Scientist: We have a nanobody against a bacterial DUF1801 domain-containing protein, with each chain numbered sequentially.

Target: MELTEYLANIPKSRKSRFESIRKRIKILYLKAKESMRYKMPTYEFAEGWVALANQKSYISLYTCSFAHIAEFKDKHGTIKTGRGCINFRDRDEIPLTDLDSVIQSAMEFRH

Starting nanobody: QVQLQESGGGLVQAGGSLRLSCAVSGINFSRSIMYWYRQAPGKQRELVAIITIDSTTEYADSAKGRFTISRDNTKNTVYLQMDNLKPEDTAVYYCNALRLYSSYWGQGTQVTVSS

Here is the predicted structure of the unmutated complex.
Amino acid sequence: MELTEYLANIPKSRKSRFESIRKRIKILYLKAKESMRYKMPTYEFAEGWVALANQKSYISLYTCSFAHIAEFKDKHGTIKTGRGCINFRDRDEIPLTDLDSVIQSAMEFRH
Amino acid sequence: QVQLQESGGGLVQAGGSLRLSCAVSGINFSRSIMYWYRQAPGKQRELVAIITIDSTTEYADSAKGRFTISRDNTKNTVYLQMDNLKPEDTAVYYCNALRLYSSYWGQGTQVTVSS
Repeated sequence: MELTEYLANIPKSRKSRFESIRKRIKILYLKAKESMRYKMPTYEFAEGWVALANQKSYISLYTCSFAHIAEFKDKHGTIKTGRGCINFRDRDEIPLTDLDSVIQSAMEFRH
Repeated sequence: QVQLQESGGGLVQAGGSLRLSCAVSGINFSRSIMYWYRQAPGKQRELVAIITIDSTTEYADSAKGRFTISRDNTKNTVYLQMDNLKPEDTAVYYCNALRLYSSYWGQGTQVTVSS
């Protein structure tokens, strides 16, 4: 699936939220390579990466390790996380500025 | 040891201009995301502007069109040019750096805008 098609398939009700995170990644790391490497929008910079997925019930920001998201989870305990991802439910407020450290960590460190 | 030192604050009449500087040492400045925040008395600290490692910028609505953030990686310095100042801009202005999970803060510089 091409990136343009992936983005077009995002539900209208979720598109603004998805784009807010995607724009944040691209602003912070303008030179990151954008691709569909993991079958989702993926942003590679230096030795690291992040990926952003539209899931059935939430938007996922993926990283390679929980180490990148641990501080975010401690601060935002009500937002769900997995082993290397943050899962934003449709009702969650997305704290965009607090994602800056997650994105920088994931882009600048390889685990 | 990381140090952030703001300068350039002071008293200015409404409609005037100031240029704030923040000199940074002890971290890799060119790989740091730089922020300006401000805090007025009795208010919460608020974001004013961001400049990224690629010099892409974002501004709070209150700053758009009046304030300009810039960086000089050869001098390890971030700037905030503030034009058309208003009394509502009166605050302590803080420089903030994000590098390697850590957030570093300067001590702040007072900006006072008289009517």

How does it sit?

Colleague: The structures and binding changes here are all computed, with nothing measured in a lab. CDR2 lies against target residues I27 to L30 and F45, while CDR3 follows the target helix from D100 to E108. Binder R31 and R99 form salt bridges with target E108, and binder Y35 hydrogen-bonds to target D100.

Scientist: Do the CDR2 substitutions D54E and S55G together hurt or help binding?

Colleague: They hurt badly, in the prediction. Binder D54 hydrogen-bonds to the backbone of target L30, while S55 has no steady partner. With both changed, the nanobody has no reliable placement.

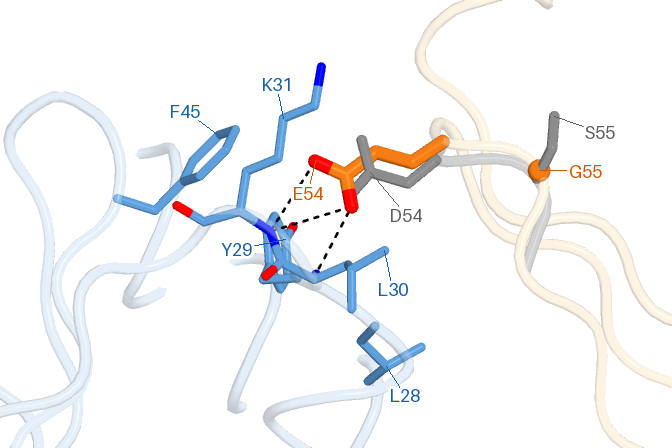
D54E and S55G near target Y29, L30 and K31, with old side chains gray, new ones orange and target residues blue. Here and below, any dashes link polar atoms that lie close in one sampled model; only those that persist from model to model count as bonds in the text.

Scientist: With D54E alone, would binding suffer?

Colleague: Yes, predicted binding suffers, though less, and the pose is again uncertain. The longer acid may fit poorly beside target L30, and the comparison suggests S55G adds harm of its own.

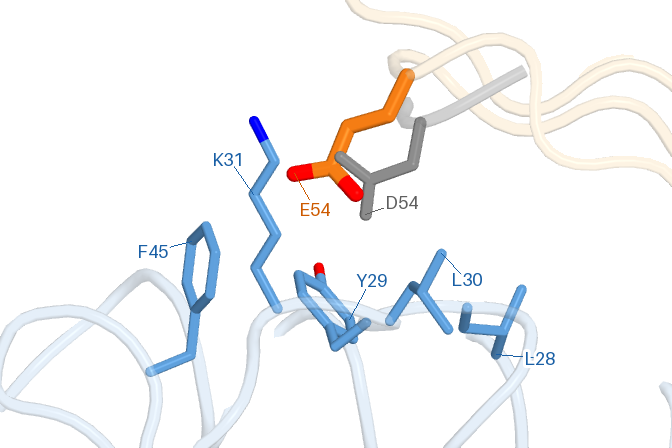
D54E near target Y29, L30 and K31.

Scientist: What would you expect from S55G with Y101F in CDR3?

Colleague: Probably much weaker binding. Phenylalanine lacks the hydroxyl that binder Y101 can offer target S105, and glycine may loosen CDR2. No dependable pose emerges, and I can't divide the blame.

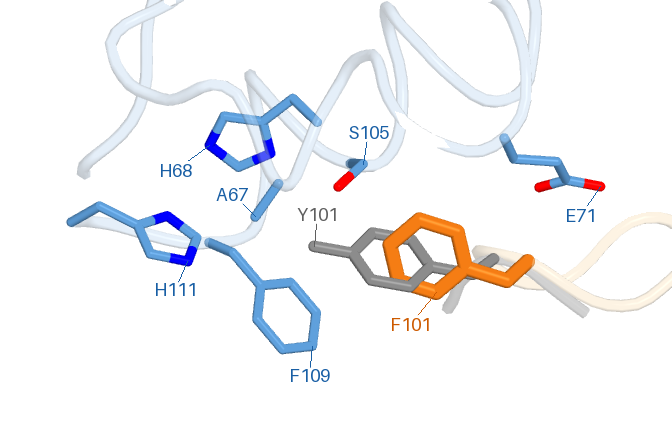
Y101F near target S105 and F109.

Scientist: Does E58D in CDR2 damage the interface?

Colleague: Yes, binding likely suffers greatly. Binder E58 rests against target I27. A shorter side chain might lose that support, but the model is too unsure of the complex to tell.

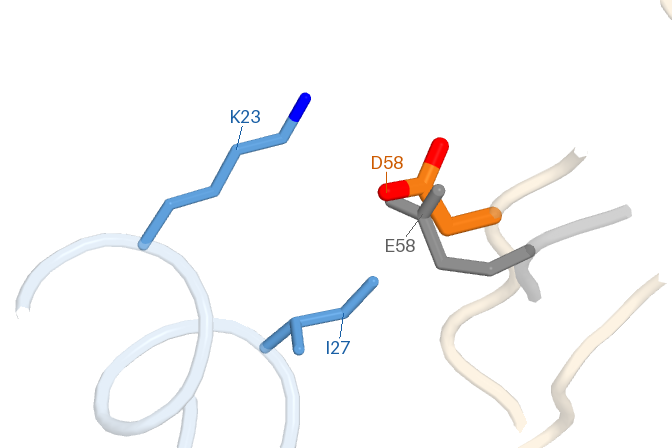
E58D near target K23 and I27.

Scientist: Does R99K in CDR3 hurt or help?

Colleague: It is predicted to hurt severely, leaving no trustworthy pose. Lysine keeps the charge, so the bridge to target E108 may need arginine's reach and broad guanidinium group.

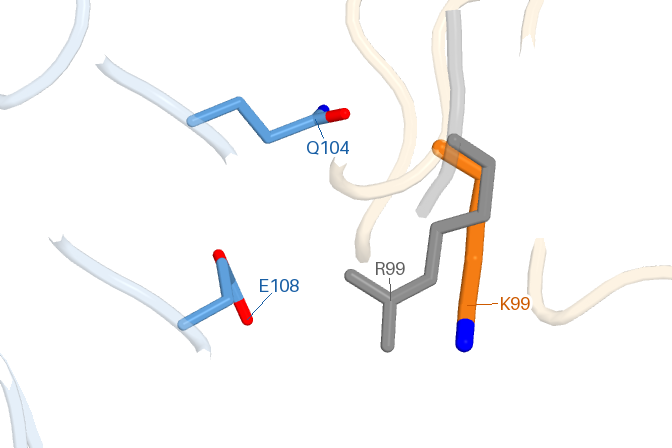
R99K laid onto the earlier design's pose, near target Q104 and E108.

Scientist: If we make S30L in CDR1 and T56G in CDR2, would binding suffer?

Colleague: No, predicted binding improves, making this the best design so far. Binder position 30 has no steady contact either way, and G56 only grazes target I27 and L30, where threonine leaned on I27. Binder T52 gains a hydrogen bond to target I27's backbone, E58 a salt bridge to target K23, and R99 a hydrogen bond to target Q104. Binder L98 lets go of target S101 and Q104. Perhaps glycine lets CDR2 resettle, but this candidate can't separate the substitutions.

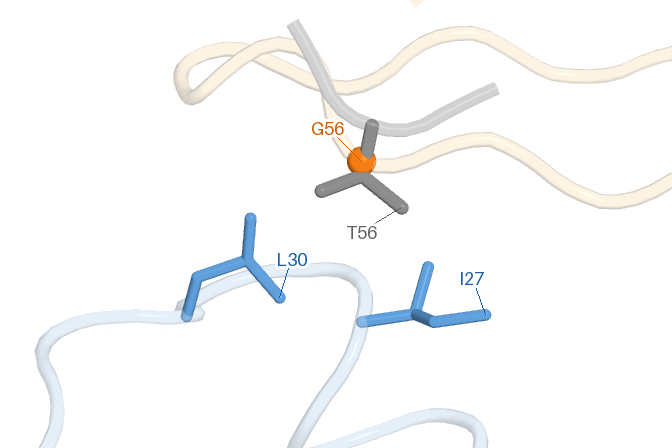
T56G near target I27 and L30.

Scientist: Building on that, what should L98F in CDR3 do?

Colleague: Probably weaken binding sharply. Binder L98 sits against target D100, where a rigid ring may not fit. The candidate has no convincing pose.

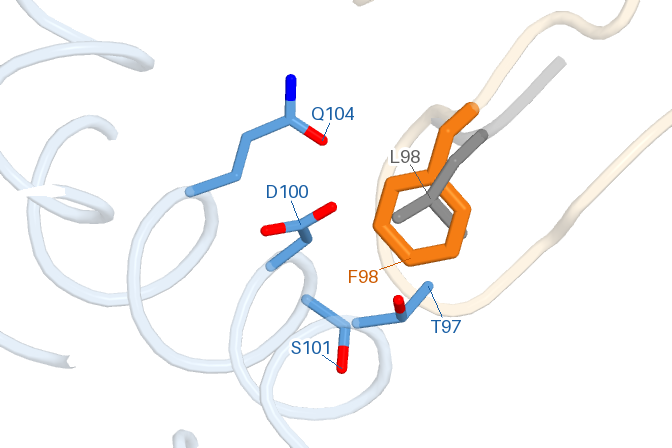
L98F near target T97, D100 and S101.

Scientist: Does D54R damage the interface?

Colleague: Yes, likely severely, and the placement becomes uncertain. Binder D54 now simply touches target L30. A long, positive side chain may be unwelcome so near target K31.

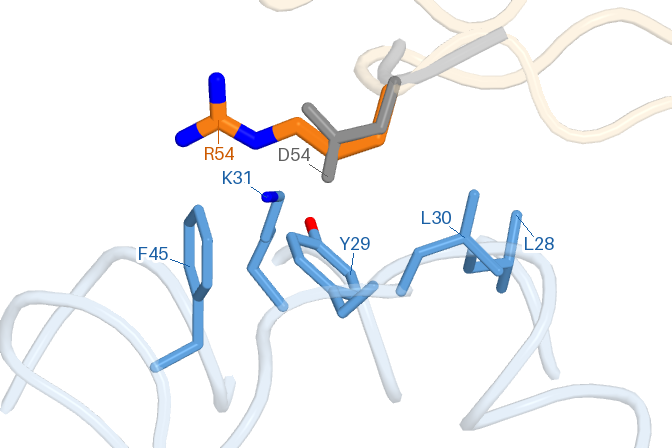
D54R near target L30 and K31.

Scientist: On the current background, does E58D hurt or help?

Colleague: It helps predicted binding and joins the best design so far. Aspartate keeps the salt bridge with target K23 and also nestles against target I27. It fails in the starting design, so its value seems to depend on how the surrounding loop sits.

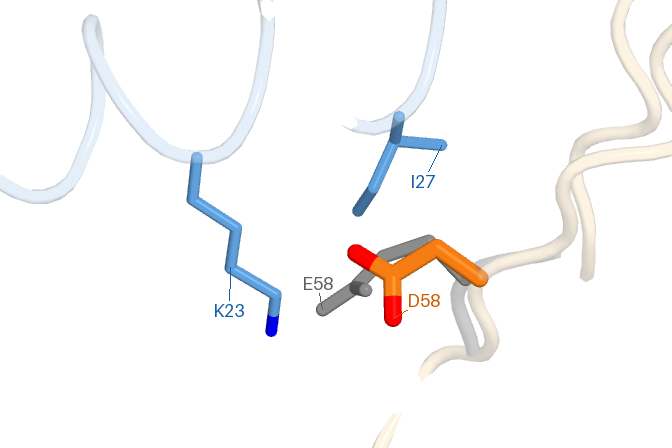
E58D near target K23 and I27.

Scientist: With R99S, would binding suffer?

Colleague: Yes, heavily, the model says. Serine reaches neither target E108 nor Q104, and binder L100 loses its backbone hydrogen bonds to target S101 and Q104. The arginine appears to hold its neighbors in place too.

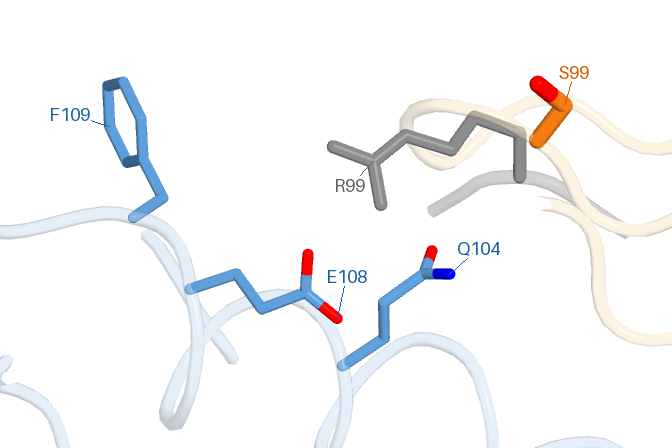
R99S near target Q104 and E108.

Scientist: What do you expect from T52M in CDR2?

Colleague: Probably far weaker binding, with no settled pose. Binder T52 fits against target I27 and L28, hydrogen-bonding to I27's backbone. Methionine may be too large for that space.

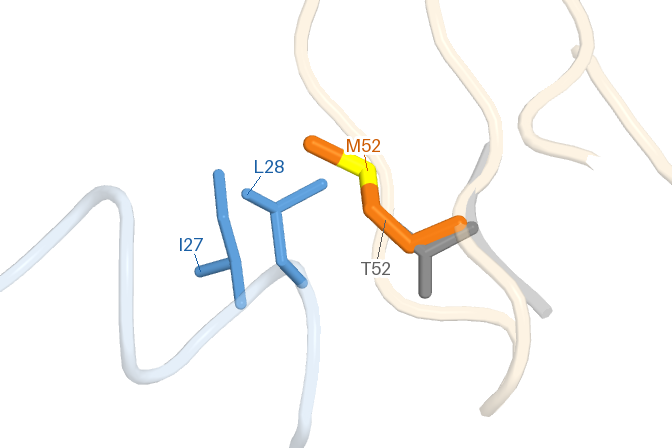
T52M near target I27 and L28.

Scientist: Do I50Q in CDR2 and L98N damage the interface?

Colleague: Yes, binding likely suffers badly. Binder I50 just brushes target R24, and L98 meets target D100. Both substitutions turn nonpolar side chains polar, but without a credible pose I can't say which matters.

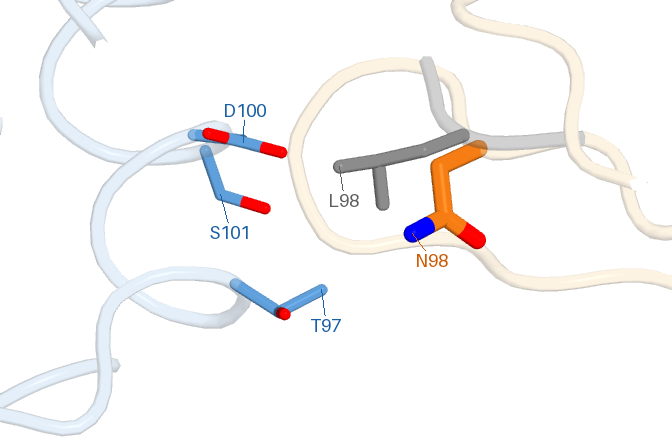
L98N near target T97, D100 and S101.

Scientist: Do I50V and D58G hurt or help?

Colleague: They hurt greatly, by prediction, and the pose is unreliable. Glycine cannot pair with target K23 as binder D58 does, which is a plausible cause, though the smaller valine may contribute.

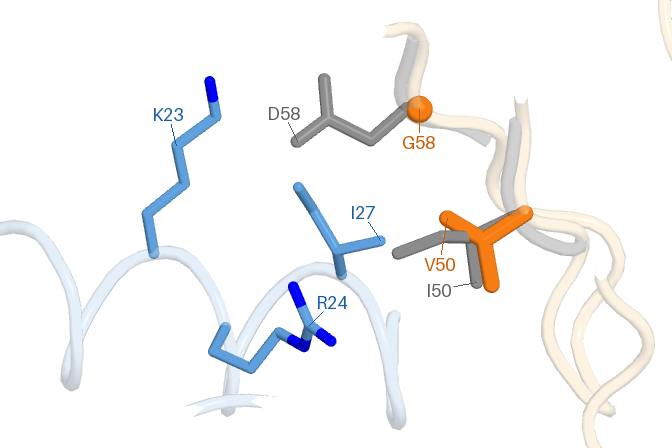
D58G and I50V laid onto the earlier design's pose, near target K23, R24 and I27.

Scientist: If we make D54E on this background, would binding suffer?

Colleague: No, predicted binding holds about steady. Glutamate trades contact with target L30 for contact with K31 and hydrogen-bonds to both backbones. The added bonds bring no clear gain, so D54 stays.

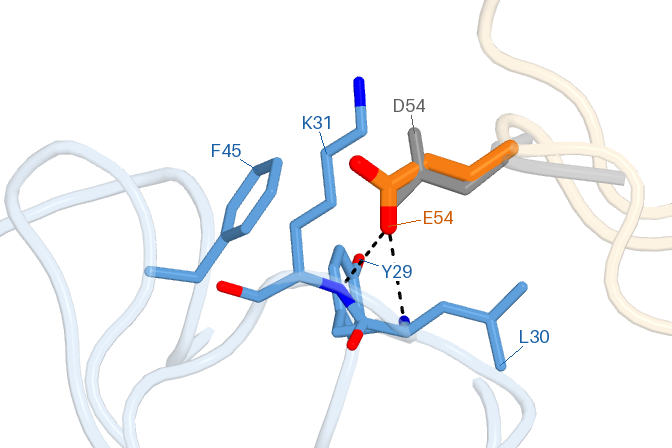
D54E near target L30 and K31.

Scientist: What should Y101L do?

Colleague: Probably weaken binding a lot. Binder Y101 now hydrogen-bonds to the backbone of target H68 and lies against target E71 and S101. Leucine touches target S101 and S105 but loses H68 and E71, and binder R99 and L100 give up hydrogen bonds as well.

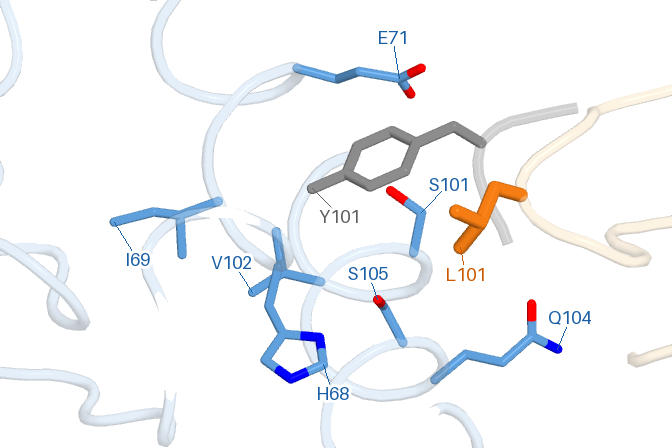
Y101L near target H68, E71, S101 and S105.

Scientist: Does Y101S damage the interface?

Colleague: Yes, binding likely falls steeply. Serine only skims target E71, and the same neighboring bonds disappear. A hydroxyl alone seems insufficient without the ring to position it and fill the space.

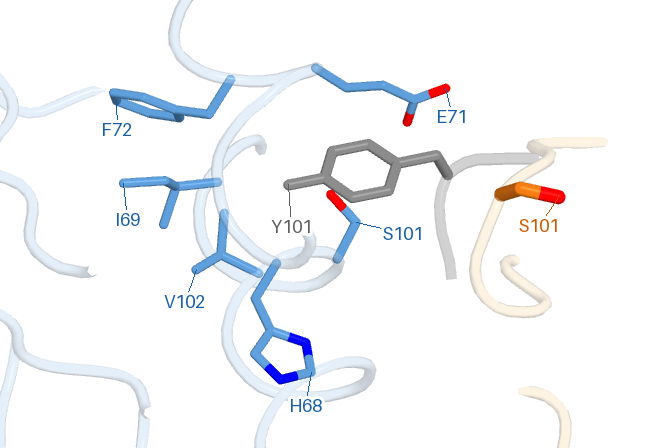
Y101S near target H68, E71 and S101.

Scientist: Does T52A hurt or help?

Colleague: It helps, in the prediction, and gives a new best design so far. Alanine keeps the contact with target L28 but loses I27, hydrogen bond included. Binder I53 gains contact with target F45, and R31 a backbone hydrogen bond to target Q104, while binder D54 leaves target L30 and R99 loses its bond to target Q104. Together with the methionine result, this suggests a tight spot suited to a small residue.

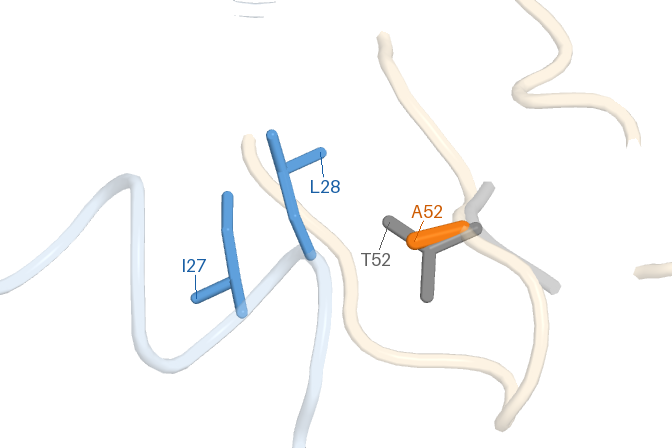
T52A near target I27 and L28.

Scientist: With R31Y in CDR1 and R99K, would binding suffer?

Colleague: Yes, predicted binding drops sharply. Both salt bridges to target E108 vanish. Binder Y31 keeps the backbone bond to target Q104, which K99 hardly reaches. R99K alone is harmful in the starting design, so tyrosine's share is unclear.

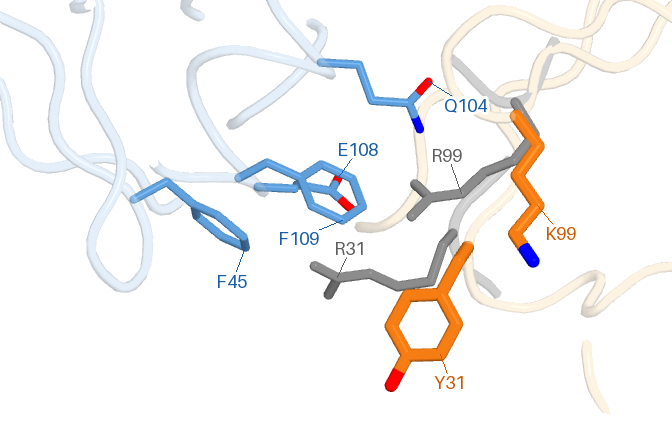
R31Y and R99K near target Q104 and E108.

Scientist: What would you expect from G56T, restoring the threonine?

Colleague: Probably much weaker binding. Threonine presses against target L30, while binder D58 loses its bridge to target K23 and binder L100 its backbone bond to target S101. This isolates position 56 and suggests that a side chain there shifts the wider interface.

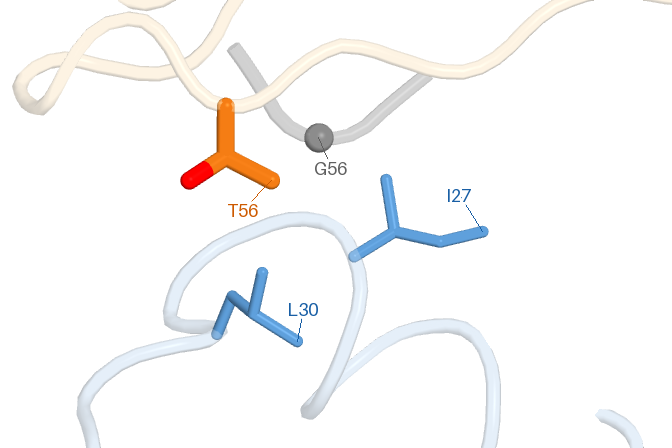
G56T near target I27 and L30.

Scientist: Which design comes out best overall?

Colleague: The one carrying S30L, T52A, T56G and E58D. Its predicted binding is far better than the start's, with a confidently modelled interface.

Final nanobody: QVQLQESGGGLVQAGGSLRLSCAVSGINFLRSIMYWYRQAPGKQRELVAIIAIDSGTDYADSAKGRFTISRDNTKNTVYLQMDNLKPEDTAVYYCNALRLYSSYWGQGTQVTVSS

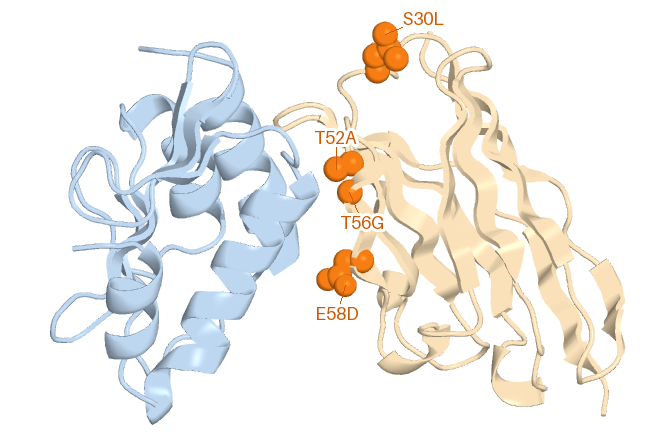
The whole final complex, target pale blue and binder pale orange, with side chains that differ from the start as orange spheres.

Scientist: So what does this target want from a binder?

Colleague: In CDR2, the predictions favor small residues beside target I27 and L28: alanine at 52 and glycine at 56. With that glycine and S30L present, aspartate at 58 suits target K23, and either acid works at 54. Binder I33 and I53 supply nonpolar contact with target L28, Y29 and F45, and Y35 bonds to target D100, though none of these is varied. The value of S30L alone is unknown.

Along the target's D100 to E108 helix, they favor arginine at binder 99, joined by R31 at target E108, and leucine at 98. Binder L100's backbone bonds to that helix, and tyrosine at 101 reaches across to target H68. They disfavor bulk at 52, 56 or 98, arginine at 54, and shorter replacements for R99 or Y101.